# A nanobody against a TIGR00725 family protein

The target is a TIGR00725 family protein from Bacillota, possibly a single domain of it.

Target sequence: MAGNASKVYIGVIGSNECSKDVYDAAREAGRCLARLGAIVITGGRGGVMEAVSLGVSECDGMCIGILPGLDRSEGNTYQTLSILTGIGAARNSIIVASSHAILAISGGYGTLSEIGLALKGKVPVVGVNTWRIEAPGGKIENGVMFEHYTDAVEGAKAAFRLGLVRAQRKCGFV

Starting nanobody (114 residues, numbered sequentially along the chain): QVQLVETGGGLVQPGGSLRLSCTASGFISSDDIMTWYRQAPGKQRELVAVIGVKKDYTNYTDSVRGRFTISRDNTKNMVYLQMNSLKPEDTAVYYCNVLDSDSWGQGTQVTVSS

Structure prediction before any mutation:
């Protein structure tokens, strides 16, 4: 029996609506994460969340939707399973807390708030054509990485790398 | 920077075994994730196996799961792919690489034929 490494959980965040180009990029990121063996976590709705779920499903991967409401029909059809929360946008803290790393693809203020939750929780973030954030004093403090990419597949690989490193640690600091 | 050289390919009958080796000529970071890909003629390169450097994280594409085993020897800076129960559809050029690298070696040919 081979040694059983911890599962690697990658949260993928982005807008509920997106352009075709962003959709296609998120879909390719989903395929990449599935092929690497990641468990993908999203908010379970449309746009980036749907696109990445589709990509994961195309590679027979696992994608978990954390829905804001109490009705599974609100979720996209590509996720492997969904969890109803009924707490609306507050479910974003569940996504972040459940993830070893976050992949943020484009997005608006909802995505920005999830990035903030991740940084607060010291969960590394990889951004693909998304917000660039400068802390007061010009640096990201407290050792949390926020890497930036323009290519979604390269971003997905980076998120997986950071997630795997974090999954294999016994404690939460570097 | 890091040069990766694949060896161990060859001609083998269905059901046979081969062990591929990947030799690195430079330092591989403890955070580097190593991969094997393969490319059959006229097809795109596909991921076959993944191994984490620090621990026993491994993952395989479904078509090889249970037949192929990726492993690593950190003291020799080598990565291996043990291929058992080979099938004709495993015929391809096999490449090893660091996960984030776009720099490919020449690969090693594996041919599974009667």
């Amino acid at each position: 029996m081979a040694g059983n490494a911890s599962k690697v959980y990658i949260g993928v965040i982005g807008s509920n609506e997106c352009s075709k180009d962003v959709y296609d990029a998120a879909r390719e990121a989903g395929r990449c994460l599935a092929r690497l063996g990641a468990i993908v976590i999203t908010g379970g709705r449309g746009g980036v969340m749907e696109a990445v779920s589709l990509g994961v499903s195309e590679c027979d991967g696992m994608c978990i939707g954390i829905l804001p409401g109490l009705d599974r029909s609100e979720g996209n059809t590509y996720q492997t399973l969904s969890i109803l929360t009924g707490i609306g946008a507050a479910r974003n803290s569940i996504i972040v807390a459940s993830s070893h790393a976050i992949l943020a693809i484009s997005g608006g203020y909802g995505t920005l708030s999830e990035i903030g939750l991740a940084l607060k929780g010291k969960v590394p973030v990889v951004g693909v054509n998304t917000w660039r954030i400068e802390a007061p004093g010009g640096k990201i403090e407290n050792g949390v990485m926020f890497e930036h990419y323009t290519d979604a597949v390269e971003g997905a690989k980076a998120a997986f790398r950071l997630g795997l490193v974090r999954a294999q640690r016994k404690c939460g600091f570097v | 920077q890091v040069q990766l050289v694949e060896t161990g390919g060859g001609l083998v009958q269905p059901g046979g075994s081969l062990r591929l080796s990947c030799t690195a000529s430079g330092f591989i970071s403890s955070d580097d994730i190593m991969t094997w890909y393969r490319q059959a003629p006229g097809k795109q390169r596909e991921l076959v196996a993944v191994i984490g450097v620090k621990k026993d994280y491994t993952n395989y594409t479904d078509s090889v799961r249970g037949r192929f085993t990726i492993s690593r020897d950190n003291t020799k800076n080598m990565v291996y792919l043990q291929m058992n129960s080979l099938k004709p559809e495993d015929t391809a050029v096999y490449y090893c690489n660091v996960l984030d690298s776009d720099s490919w070696g020449q690969g090693t040919q594996v041919t599974v034929s009667s």

The site spans target helix residues A34 to L36 and a helical face from E154 to Q168, with neighbouring strands and loops. Nothing here is measured: every structure and every effect is a prediction. Each variant is made from the running best, at first the starting nanobody, and all changes are to the binder.

## The CDRs against the target helices

Q: In CDR1, I33 packs against target F160, R161 and L164, while G52 in CDR2 grazes L164. Does I33→Y + G52→M leave predicted binding better or worse than the running best?

A: Worse. The variant has no reliable pose. Two larger side chains may crowd target L164, but neither can be blamed alone.

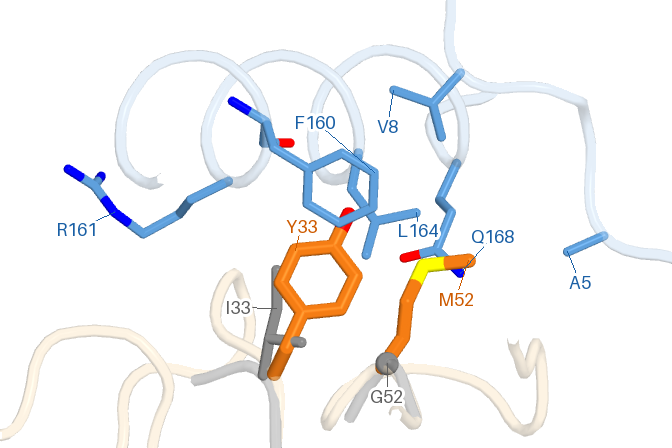
I33→Y + G52→M overlaid on the earlier pose near target F160, R161 and L164, with old side chains gray, new ones orange and target residues blue. The close-ups each come from a single predicted structure, whose polar contacts are dashed; the description keeps to bonds found in a majority of the models.

Q: In CDR2, Y57 rests on target V8, F160 and L164 and hydrogen-bonds to the backbone of L36 and G37. L99 in CDR3 lies against target K157. True or false: Y57→M + L99→Y is predicted to favor binding.

A: False; it is predicted to disfavor binding strongly, and no convincing pose emerges. Methionine lacks tyrosine's ring and hydroxyl, which may matter, though the extra bulk at 99 could also contribute.

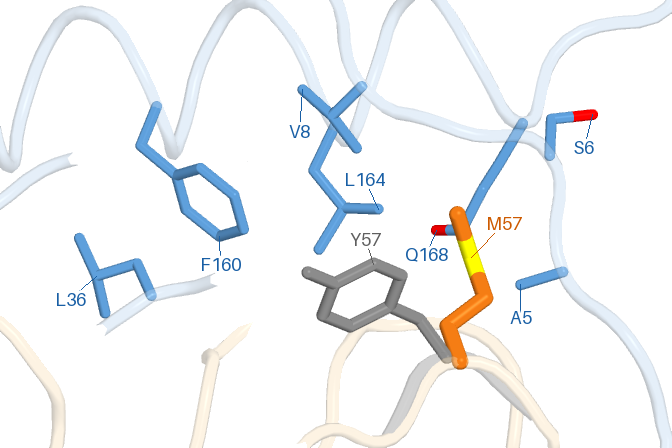
Y57→M overlaid on the earlier pose near target V8, L36, F160 and L164.

Q: V53 in CDR2 makes no lasting contact with the target. Is V53→Y predicted to bind better, worse or the same?

A: Better, and it becomes the running best. Y53 only brushes target Q168, too little contact to explain the gain.

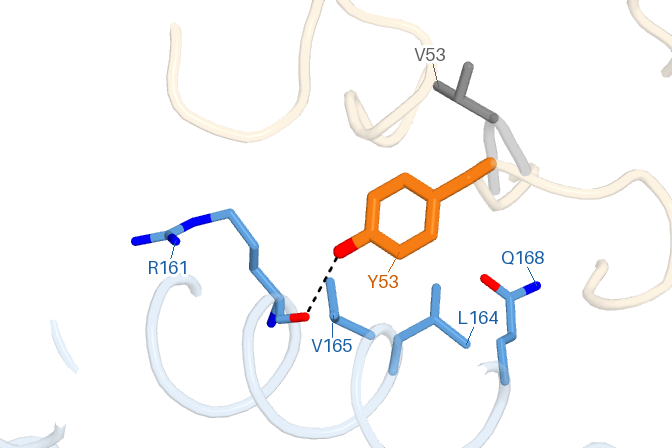
V53→Y with target R161, L164, V165 and Q168.

Q: G52 grazes target L164, and D102 in CDR3 has no steady contact. Does G52→N + D102→S represent a predicted improvement in binding?

A: Yes, an improvement, and both changes join Y53 in the running best. N52 packs against target L164, while S102 stays out of contact. A modest side chain may fill space that glycine leaves open, but losing a negative charge at 102 could also help.

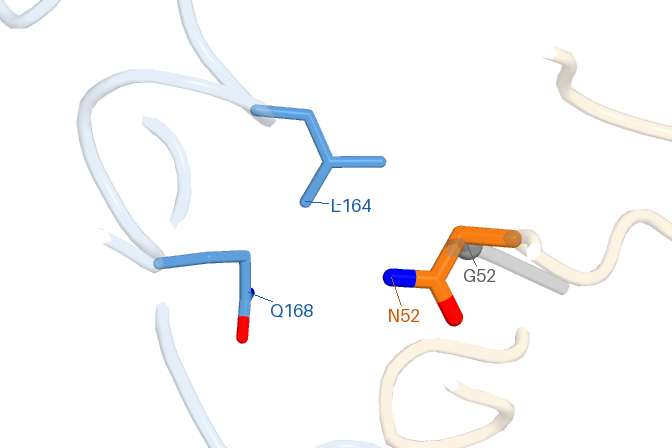
G52→N beside target L164 and Q168.

## CDR2 and the exposed target backbone

Q: Y57 now contacts target N4, V8, F160 and L164 and hydrogen-bonds to the L36 backbone. N59, also in CDR2, bonds to the target R35 backbone and leans on L36. Estimate whether Y57→K + N59→D improves, impairs or maintains binding.

A: It likely impairs binding severely, and the model finds no dependable pose. Lysine would bring a charge to a hydrophobic patch, and aspartate lacks asparagine's hydrogen-bond-donating amide. Either could be costly.

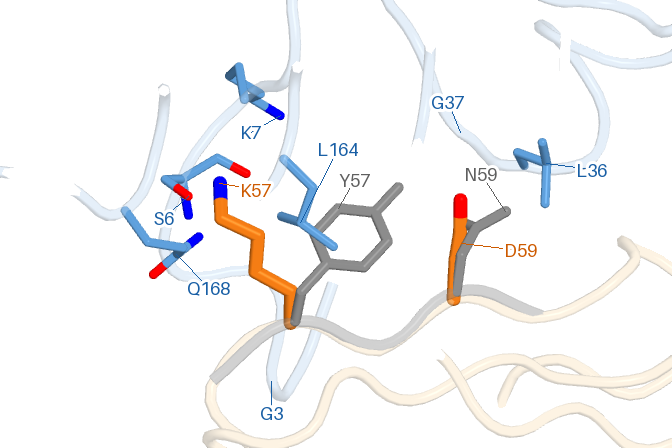
Y57→K + N59→D overlaid on the earlier pose near target L36, G37 and L164.

Q: N52 and Y57 both press on target L164. Does N52→Y + Y57→W leave predicted binding better or worse than the running best?

A: Much worse, with no trustworthy pose. The space around target L164 may not hold two enlarged side chains, and tryptophan cannot reproduce tyrosine's hydroxyl.

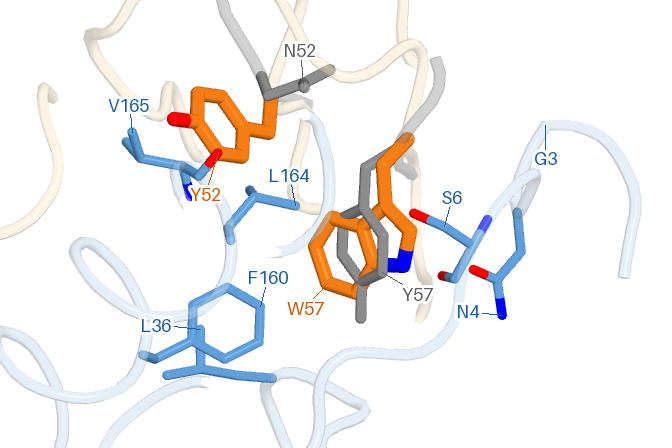
N52→Y + Y57→W overlaid on the earlier pose near target L36, F160 and L164.

Q: K54 in CDR2 skims target Q168, while Y57 combines ring packing with its bond to the target L36 backbone. True or false: K54→N + Y57→F is predicted to favor binding.

A: False; predicted binding falls sharply. N54 still skims Q168, and N59 gains contact with target G37. F57 keeps target V8, F160 and L164 but loses the N4 contact and the hydrogen bond. Phenylalanine is tyrosine without the hydroxyl, so this suggests that packing alone is insufficient, although position 54 changes too.

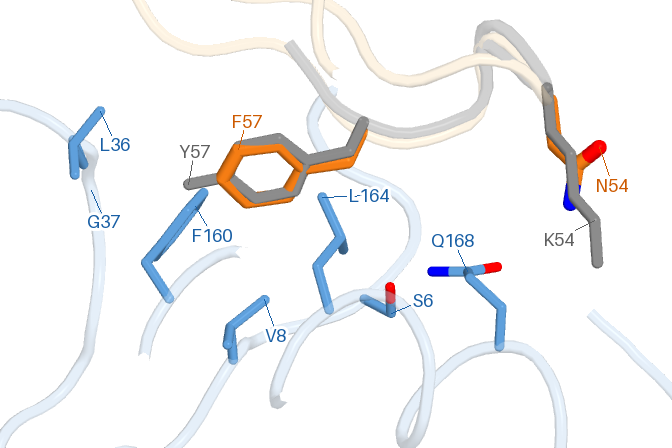
K54→N + Y57→F with target V8, L36, F160, L164 and Q168.

Q: D56 in CDR2 lightly touches target G3, N4, A5 and Q168, next to the Y57 contacts. Is D56→E + Y57→F predicted to bind better, worse or the same?

A: Far worse, and no pose is convincing. The missing hydroxyl is shared with the previous variant, making it a plausible cause, though the longer glutamate may also fit poorly.

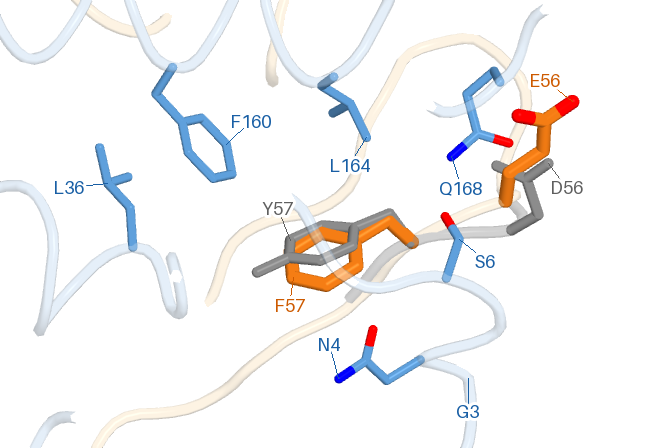
D56→E + Y57→F overlaid on the earlier pose near target G3, N4, L36 and F160.

Q: K54 has only its glancing contact with target Q168. Does K54→A represent a predicted improvement in binding?

A: No; predicted binding is about equal, and the running best keeps K54. A54 makes no steady contact, so the lysine appears dispensable. That points toward F57 as the likelier problem in K54→N + Y57→F.

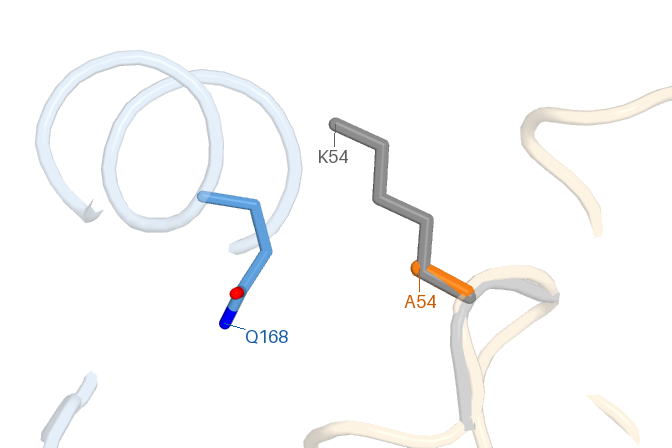
K54→A beside target Q168.

Q: N59 hydrogen-bonds to the target R35 backbone and packs against L36. Estimate whether N59→S improves, impairs or maintains binding.

A: It likely impairs binding greatly. S59 only grazes target R35, L36 and G37, and the hydrogen bond is gone. Serine is polar but probably too short to reach the same backbone partner. Here a single change accounts for the loss.

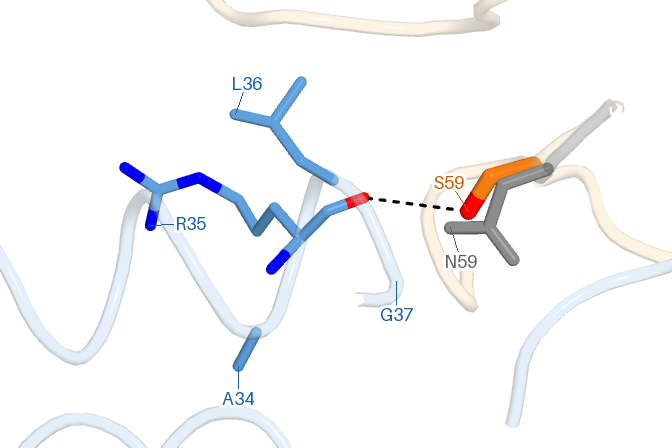
N59→S with target A34, R35, L36 and G37.

## CDR3 beside target K157

Q: L99 sits against target L36 and K157. Does L99→Y leave predicted binding better or worse than the running best?

A: Much worse. The nanobody adopts a different pose, where Y99 hydrogen-bonds to the target L119 backbone and packs on K122 and M145. The ring probably does not fit where leucine does. New contacts need not mean progress when they come with a displaced binder.

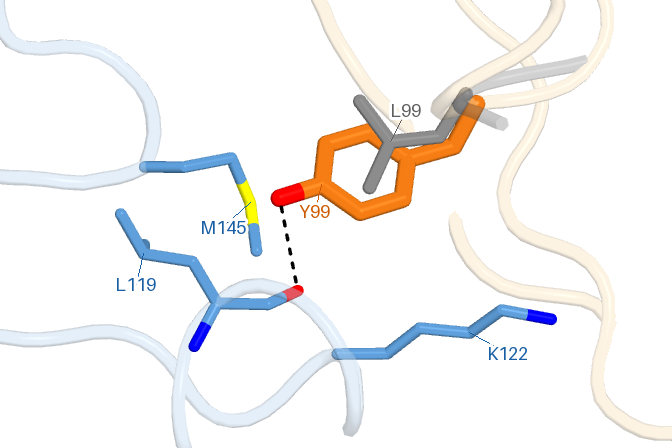
L99→Y near target L119, K122 and M145, with the old binder overlaid on the new pose.

Q: D56 brushes target G3 to A5 and Q168, and L99 meets target L36 and K157. True or false: D56→H + L99→Y is predicted to favor binding.

A: False; it is predicted to disfavor binding heavily. The pose again shifts, placing H56 on target K170 and Y99 on M145. L99→Y does similar harm alone, so little can be concluded about histidine.

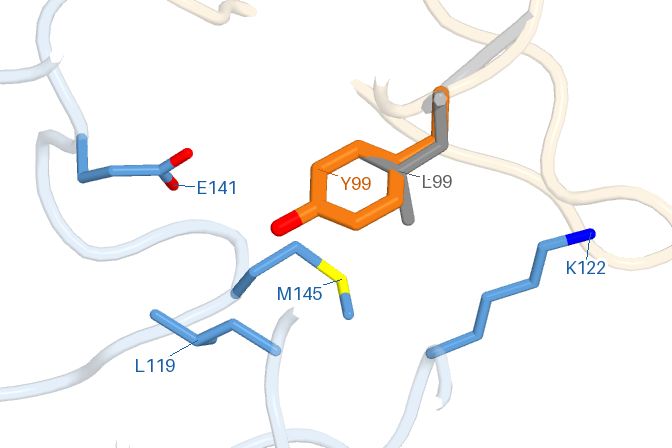
L99→Y near target L119, K122, E141 and M145, with the old binder overlaid on the new pose.

## CDR1 and CDR2 between the target's N-terminus and helical face

Q: N52 packs against target L164, and T58 in CDR2 shares a backbone-to-backbone hydrogen bond with target G3. Is N52→Y + T58→N predicted to bind better, worse or the same?

A: Far worse. Y52 packs on and hydrogen-bonds to target R161 instead, N58 has no steady contact, and binder D31 loses its contact with target V165. Bulk at 52 may disturb the fit, or replacing the branched threonine may alter the backbone at 58.

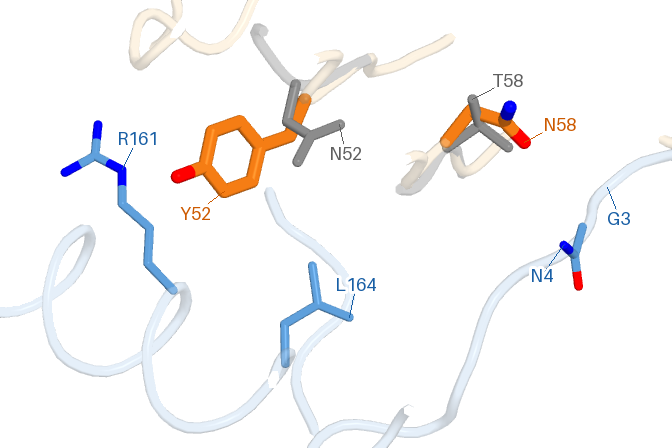
N52→Y + T58→N near target G3, R161 and L164, with the old binder overlaid on the new pose.

Q: K54 grazes target Q168, and Y57 links the target's hydrophobic patch to its L36 backbone. Does K54→H + Y57→L represent a predicted improvement in binding?

A: No, a large predicted regression, without a reliable pose. Position 54 tolerates alanine, so suspicion falls mainly on L57, which is hydrophobic but has neither ring nor hydroxyl.

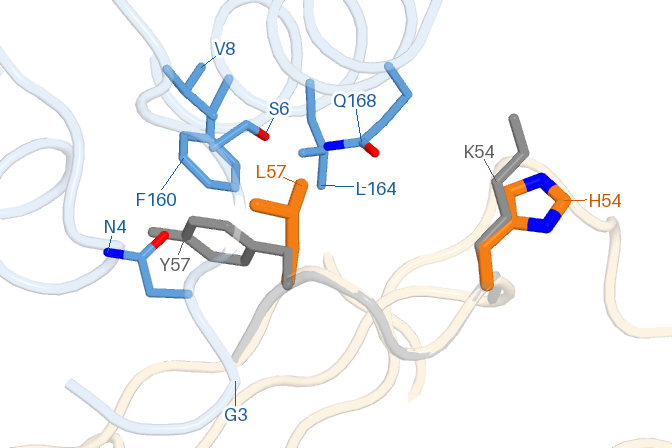
K54→H + Y57→L overlaid on the earlier pose near target V8, F160, L164 and Q168.

Q: D31 in CDR1 rests on target V165, and T58 bonds through its backbone to target G3. Estimate whether D31→Y + T58→S improves, impairs or maintains binding.

A: It likely impairs binding substantially. Y31 still packs on V165, but S58 merely brushes target N4, without the G3 bond, and binder Y57 loses contact with target V8. Both replacements of T58 lose that bond, hinting that threonine shapes this stretch, though neither is tested alone.

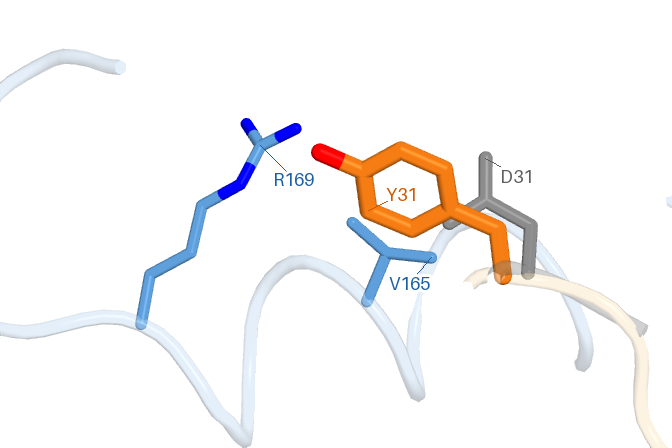
D31→Y beside target V165 and R169.

## CDR3 along the helical face

Q: In CDR3, D100 forms a salt bridge with target R161, and S101 has no steady contact. Does D100→M + S101→K leave predicted binding better or worse than the running best?

A: Better, and both changes are kept. M100 gives up the salt bridge and packs against target Y149, K157 and A158, while K101 makes no lasting contact. Nonpolar packing may be worth more here than the ion pair, especially as D100 lies near the like-charged target E154 in the starting design. The added positive charge at 101 could also contribute.

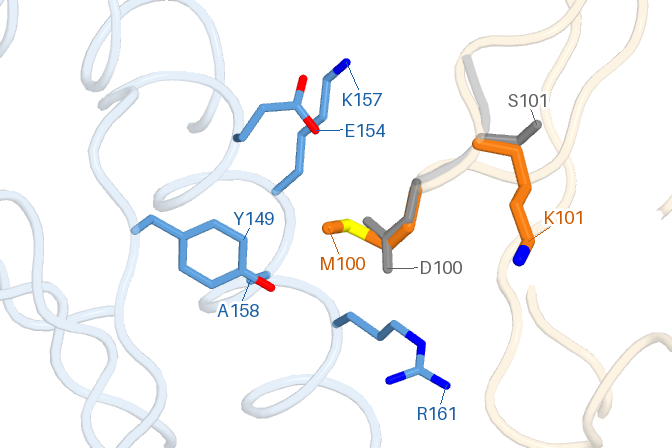
D100→M + S101→K with target Y149, E154, K157, A158 and R161.

## The whole interface

The best design overall carries G52→N + V53→Y + D100→M + S101→K + D102→S. It is predicted to bind far better than the start, and its interface is modelled with confidence.

Final sequence: QVQLVETGGGLVQPGGSLRLSCTASGFISSDDIMTWYRQAPGKQRELVAVINYKKDYTNYTDSVRGRFTISRDNTKNMVYLQMNSLKPEDTAVYYCNVLMKSSWGQGTQVTVSS

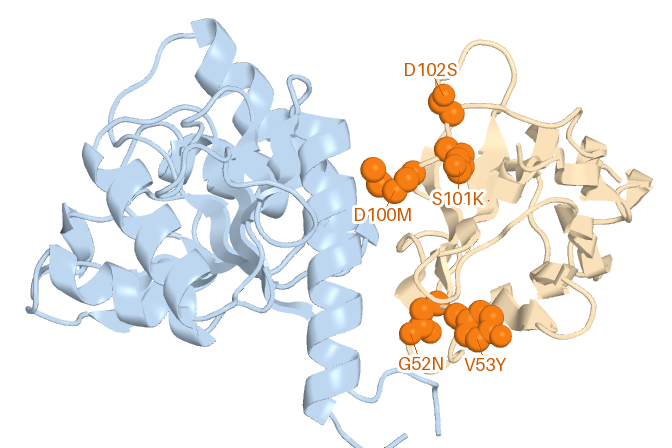
The final complex, with the target pale blue, the binder pale orange and side chains that differ from the start as orange spheres.

The predictions favor a binder that covers the target's hydrophobic patch while hydrogen-bonding to nearby backbone. Binder Y57 does both, packing on target V8, F160 and L164 and bonding to L36 and G37. Every variant replacing it fares far worse, though each includes a second change. Position 59 appears to need an amide long enough to reach the target R35 backbone. In the final model, the backbones of binder D56 and Y57 also pair with target G3 to A5.

Around this core, the models favor nonpolar side chains of moderate size: I33 on target F160, R161 and L164, L47 on R35 and L36, L99 on L36 and K157, and M100 on Y149, K157 and A158. Binder N52 adds a compact contact with target L164. Tyrosine is favored at 53 for unclear reasons, and position 54 looks permissive.

The predictions argue most directly against serine at 59 and tyrosine at 99. From paired changes, they also advise against replacing Y57 or T58, or putting bulky side chains at 52.